Researcher: What is the target, and where does the binder sit?

Modeller: It is ClpS, the ATP-dependent Clp protease adapter protein of Brevibacterium senegalense. The binder, a nanobody, covers two helical stretches and their adjoining loops. All structures and outcomes here come from computation, not experiment.

Researcher: The target sequence is MRGVTAPVRDVPWVTVVLNDPVNLMSYVEFVFREYFGYTREKARRLMLEVHERGRSRVSTGTREQMEADVQAMHGYGLWAECRPADDRGDA

The starting nanobody, numbered sequentially along its chain, is EVQLQESGGGLVQAGGSLRLSCAASGSIAGALNLGWYRQAPGKQREVVAVIYKIGIIGYVDSVKGRFTISRDNAKNTVYLQMNSLKPEDTAVYYCNVKKGPSPGDYEWGKGTLVTVSS

How do they meet?

Modeller: Binder Y52, I54 and I56 in CDR2 gather around the target's helical Y27. Framework Y37, V47 and W108 cover target loop residues V22 and L24, while N33 in CDR1 hydrogen-bonds to target N23. CDR3 reaches the target's D20 to V22, H74, G77 and W79.

Researcher: What comes of Y52M in CDR2 with N96F in CDR3?

Modeller: Predicted binding is far weaker. Y52 hydrogen-bonds to target N23 and the L24 backbone and rests against Y27, whereas N96 only grazes target V22. Methionine lacks the ring and hydroxyl, a plausible cost, but the variant has no reliable pose to confirm it.

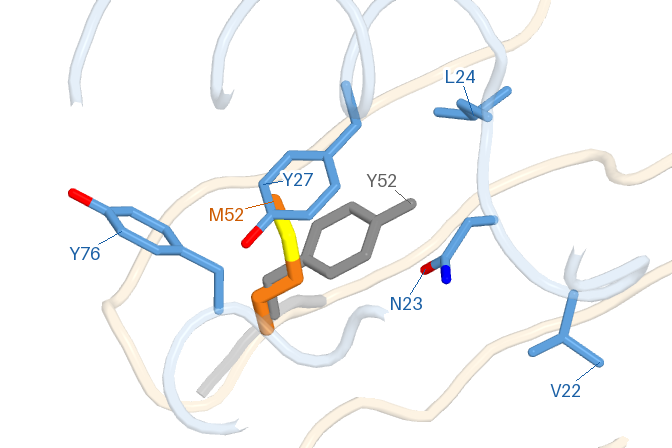
Y52M is overlaid on the parent pose near target N23, L24 and Y27, with the old side chain gray, the new orange and the target blue. In every panel, a dashed line is a polar contact in that particular model; the text follows the consensus of the predictions, so the two can differ.

Researcher: And I56V in CDR2 with K98A in CDR3?

Modeller: The pair ranks higher and enters the parent sequence. V56 keeps target F30 but loses Y27. A98 gives up a salt bridge to target D20 and a hydrogen bond to the G77 backbone. Meanwhile, target W79 gains hydrogen bonds from binder Y106 and the P101 backbone, plus packing from Y106, which may outweigh those losses.

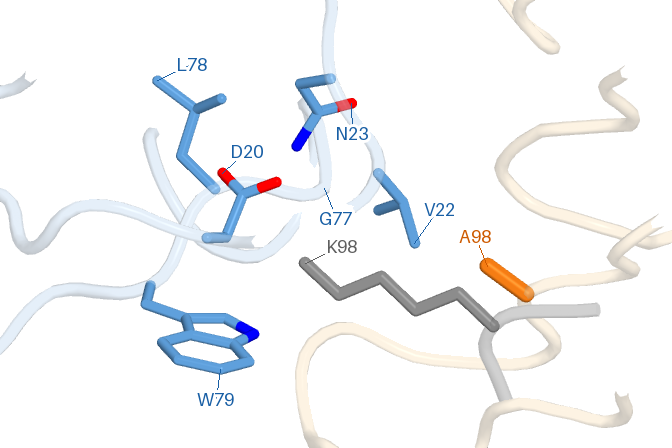
K98A is shown with target D20, G77 and W79.

Researcher: How about L32P in CDR1, with N96K and P101A in CDR3?

Modeller: This is computed to be strongly unfavorable, with no dependable pose. In the parent, L32 lies on target G77, N96 brushes V22, and P101 meets H74 and W79. Moving prolines in and out could reshape both binder loops, though the added charge may also matter.

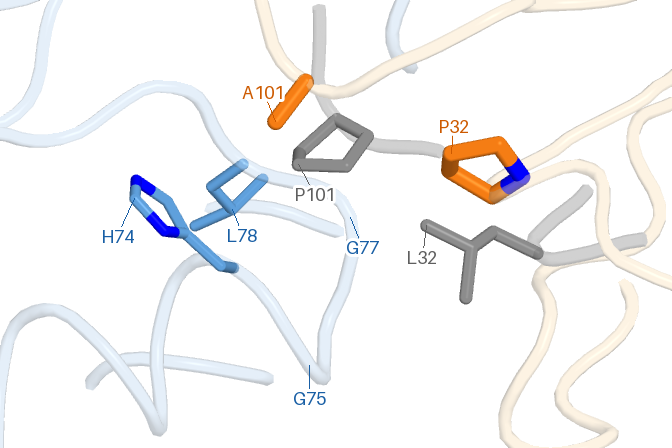
P101A and L32P appear beside target H74 and G77.

Researcher: What do Y52F and Y59G do in CDR2?

Modeller: They are predicted to weaken binding greatly, and the placement becomes uncertain. Phenylalanine lacks the hydroxyl available for bonding to the target's L24 backbone. Y59 hardly reaches that leucine, but glycine could loosen the binder locally, so either swap may be responsible.

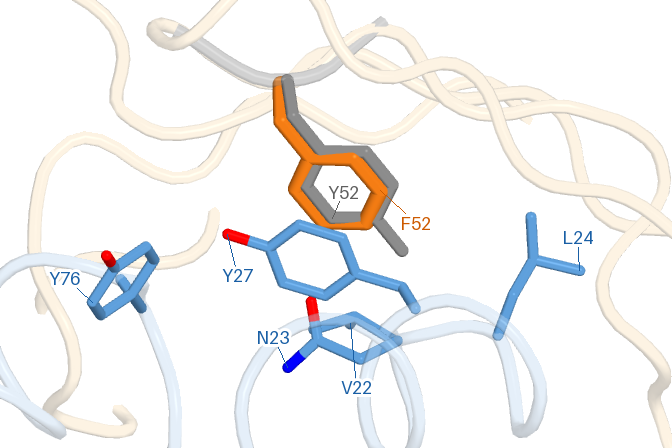
Y52F is overlaid on the parent pose near target L24 and Y27.

Researcher: This round pairs P101V and P103L in CDR3. How does it fare?

Modeller: Predicted binding is stronger, and both join the parent sequence. V101 retains the contact with target H74 and its backbone hydrogen bond to W79, and adds G77. L103 lies against W79 as proline does. Branched nonpolar side chains on a freer backbone may fit this patch more closely.

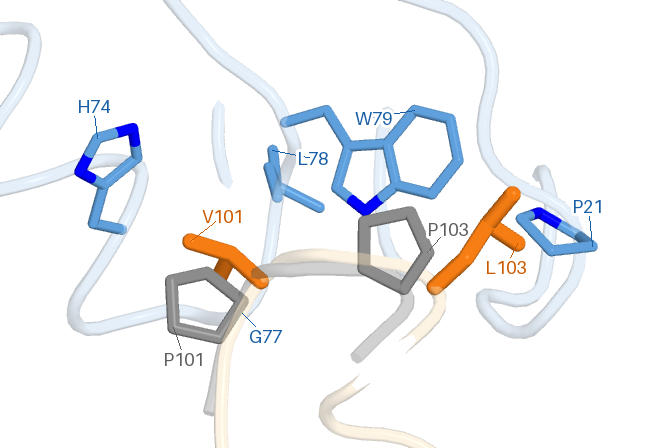
P101V and P103L are shown with target H74, G77 and W79.

Researcher: What about A98R and Y106F, also in CDR3?

Modeller: That variant ranks far lower and cannot be placed reliably. A98 has no stable target contact, while Y106 covers target P21, V22 and W79 and hydrogen-bonds to W79. Arginine's bulk or the missing hydroxyl could be the cause.

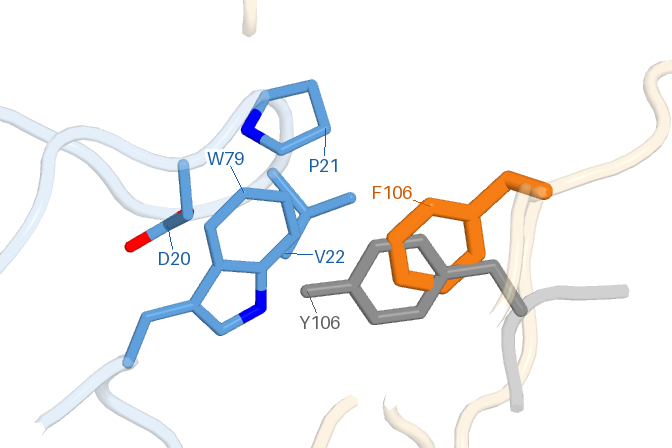
Y106F is overlaid on the parent pose near target P21, V22 and W79.

Researcher: And L32F in CDR1 with Y52L in CDR2?

Modeller: Predicted binding is much weaker, and the pose changes. F32 lies along target G75 to G77, an area L32 only skims. L52 meets target Y76, abandoning tyrosine's contacts with L24 and Y27, which may help orient the nanobody.

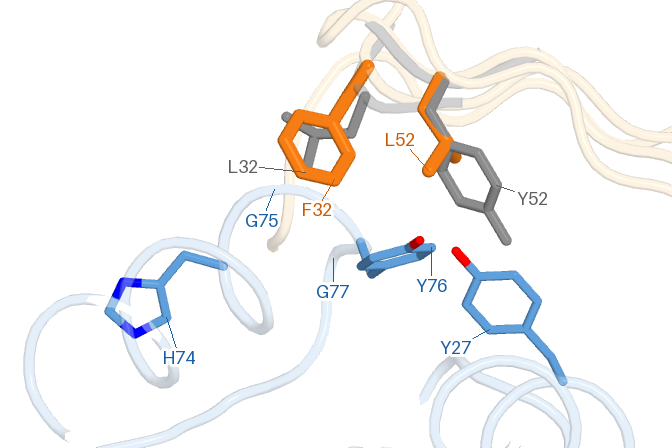
Y52L and L32F appear near target G75, Y76 and G77, with the parent overlaid on the variant's pose.

Researcher: What happens with L32T and V101H?

Modeller: They are computed to be very unfavorable, leaving no trustworthy pose. L32 has only glancing contacts, but V101 sits against target H74 and G77. A larger, polar histidine may suit that spot poorly, though its effect is not isolated.

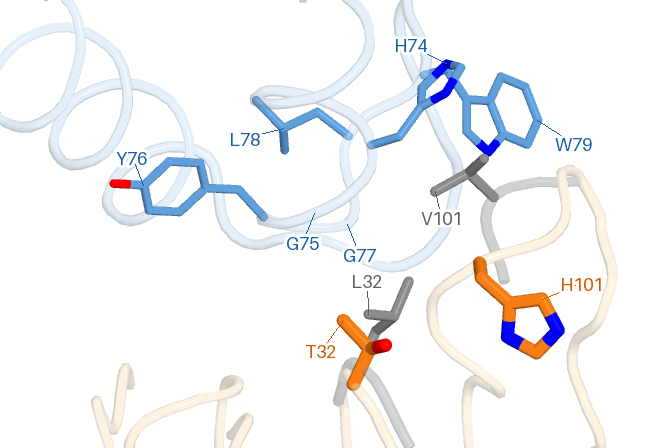
V101H and L32T are overlaid on the parent pose near target H74, G77 and W79.

Researcher: How do V101L and Y106N compare?

Modeller: They rank far below the parent sequence. L101 keeps target H74 and G77 and packs against W79, but loses its backbone hydrogen bond. The small, polar N106 scarcely reaches target V22 and W79, so losing tyrosine's broad coverage is a likely cost.

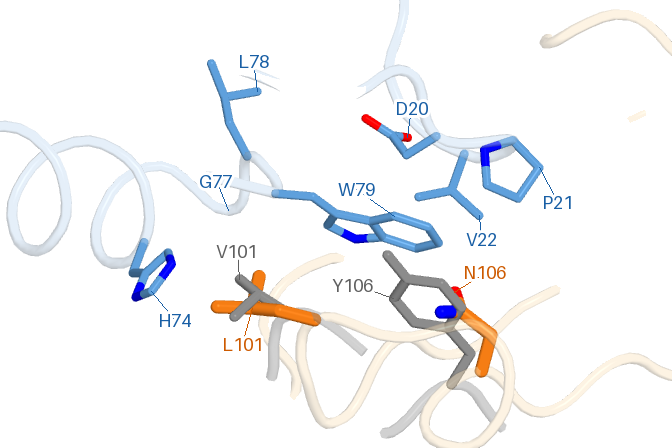
V101L and Y106N are shown with target V22, H74, G77 and W79.

Researcher: And G58V in CDR2 with Y106D?

Modeller: These are predicted to weaken binding sharply, with no settled pose. G58 lightly touches target L24, where valine adds bulk. Aspartate would put a charge where Y106 covers the target's nonpolar P21, V22 and W79, probably a poor match.

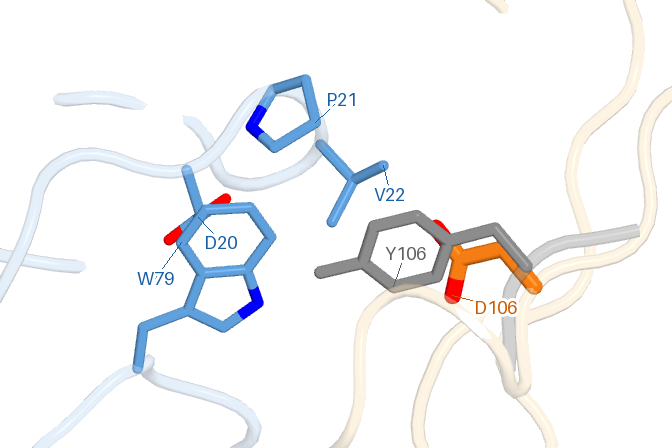
Y106D is overlaid on the parent pose near target D20, V22 and W79.

Researcher: What of Y52W with S102M in CDR3?

Modeller: The pair ranks much lower and adopts another pose. W52 hydrogen-bonds to target Y27 and also contacts F30, E34 and Y76, but the L24 backbone bond is gone. Binder position 102 trades a faint contact with target W79 for one with V22. Touching more residues need not mean a better fit.

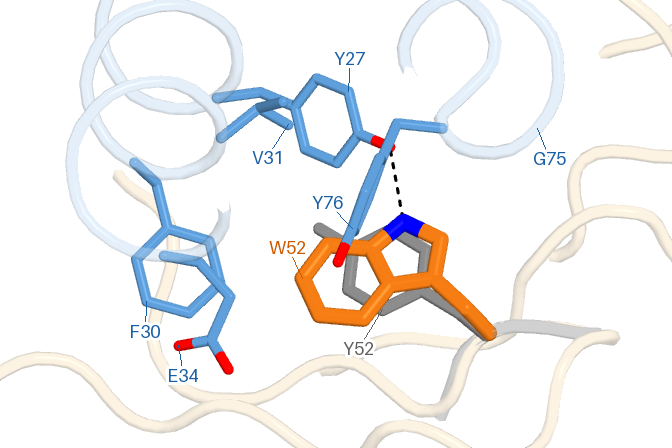
Y52W appears near target Y27, F30, E34 and Y76, with the parent overlaid on the variant's pose.

Researcher: How does N33L in CDR1 do with Y52Q?

Modeller: Predicted binding is far weaker, again in a different pose. The hydrogen bonds to target N23 and L24 disappear, with L33 now against target Y76 and Q52 against G75. Those bonds may be what holds the binder in register.

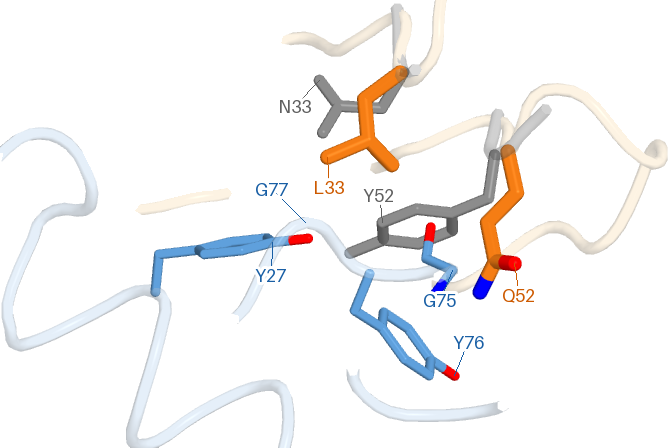
Y52Q and N33L appear near target G75 and Y76, with the parent overlaid on the variant's pose.

Researcher: What about G58A, S102D and Y106F together?

Modeller: This round is computed to be highly unfavorable, and its pose is uncertain. G58 and S102 only brush target L24 and W79, respectively. F106 cannot make tyrosine's hydrogen bond to W79, but the contacts cannot separate that from the other swaps.

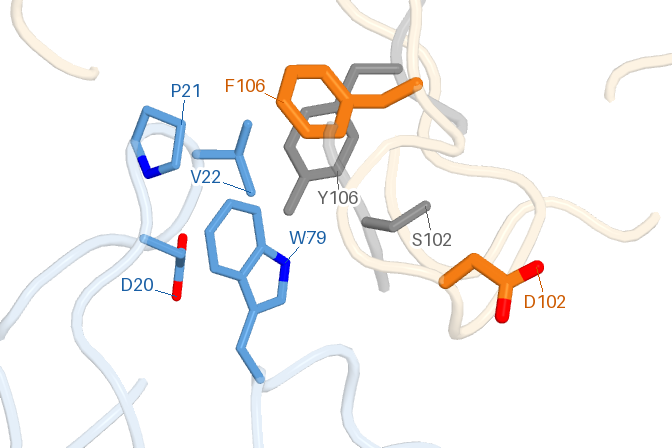
Y106F and S102D are shown with target D20, V22 and W79.

Researcher: And I54V and G58D in CDR2, with Y106L?

Modeller: They are predicted to strengthen binding, and all enter the parent sequence. D58 packs against target L24 and hydrogen-bonds to S26. V54 keeps target Y27 and Y76 but loses F30. L106 still covers target V22 and W79, without P21 or the hydrogen bond. Binder V101 exchanges its backbone bond for packing against target L78 and W79. The new contacts may repay the losses, though no single swap can be credited.

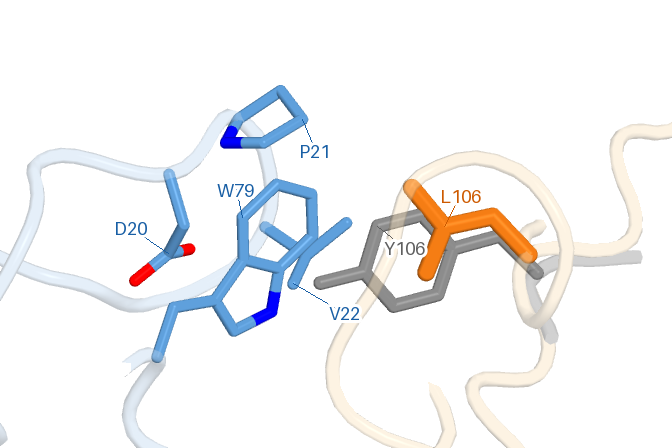
Y106L is shown with target P21, V22 and W79.

Researcher: What follows from D58E with L106K?

Modeller: The variant ranks far lower, without a reliable pose. Glutamate may be too long to reproduce aspartate's bond to target S26, and lysine brings charge to leucine's nonpolar seat on target V22 and W79.

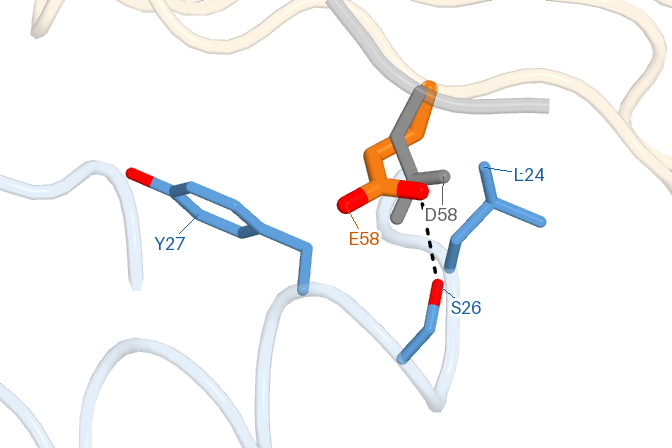
D58E appears beside target L24, S26 and Y27.

Researcher: And L32F with V54L?

Modeller: Predicted binding is much weaker. F32 keeps target G77, but L54 loses steady contact with Y27 and Y76. Binder V56 also leaves target F30, although L106 gains P21. Since isoleucine and valine both make contact at 54, branching near the backbone may suit that position.

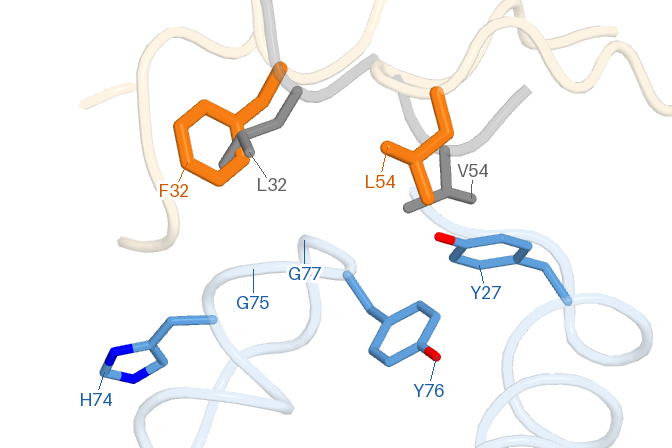
L32F and V54L are shown with target Y27, Y76 and G77.

Researcher: How do Y52V and L106F fare?

Modeller: They are computed to be strongly unfavorable, and no pose is dependable. Valine probably cannot replace tyrosine's packing against target N23 and Y27 or its bond to L24. Phenylalanine is nonpolar like L106, but may fit target V22 and W79 differently.

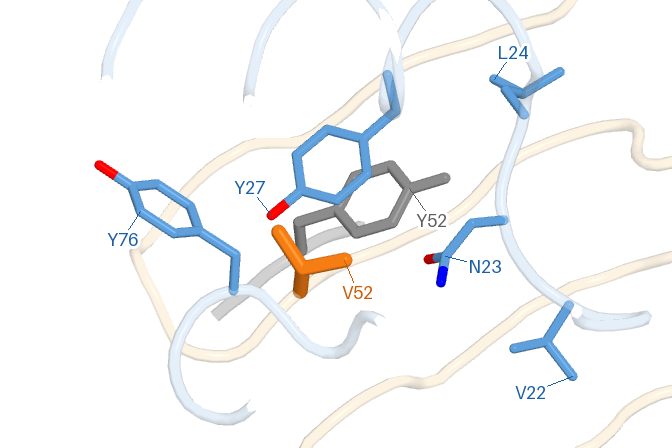
Y52V appears beside target N23, L24 and Y27.

Researcher: Which design ranks highest overall?

Modeller: The one carrying I54V, I56V, G58D, K98A, P101V, P103L and Y106L. Its predicted binding is far stronger than the starting design's, and its interface is confidently modelled.

Its sequence is EVQLQESGGGLVQAGGSLRLSCAASGSIAGALNLGWYRQAPGKQREVVAVIYKVGVIDYVDSVKGRFTISRDNAKNTVYLQMNSLKPEDTAVYYCNVAKGVSLGDLEWGKGTLVTVSS

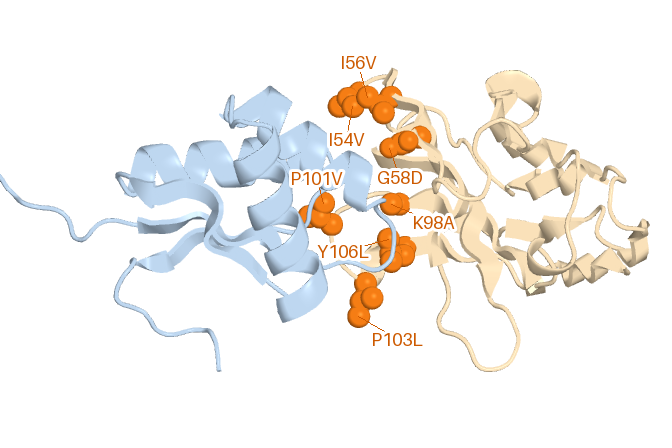
The final complex shows the target in pale blue and the binder in pale orange, with changed side chains as orange spheres.

Researcher: What does this target want from a binder?

Modeller: Along the target's V22 to S26, the predictions favor hydrogen bonds from binder N33, Y37, Y52 and D58, with V47, V50 and W108 covering nonpolar side chains. They favor compact, branched residues at binder 54 and 56 against target Y27, F30 and Y76, and leucine at 32 against G77. In CDR3, aliphatic residues at 101, 103 and 106 surround target W79, and the salt bridge to D20 appears dispensable.

The predictions argue against replacing binder Y52, lengthening D58, using leucine at 54, or putting small polar or charged residues at 106. Every variant with F106 also ranks far lower, so being nonpolar may not suffice there. Because every swap comes with others, these preferences remain inferences.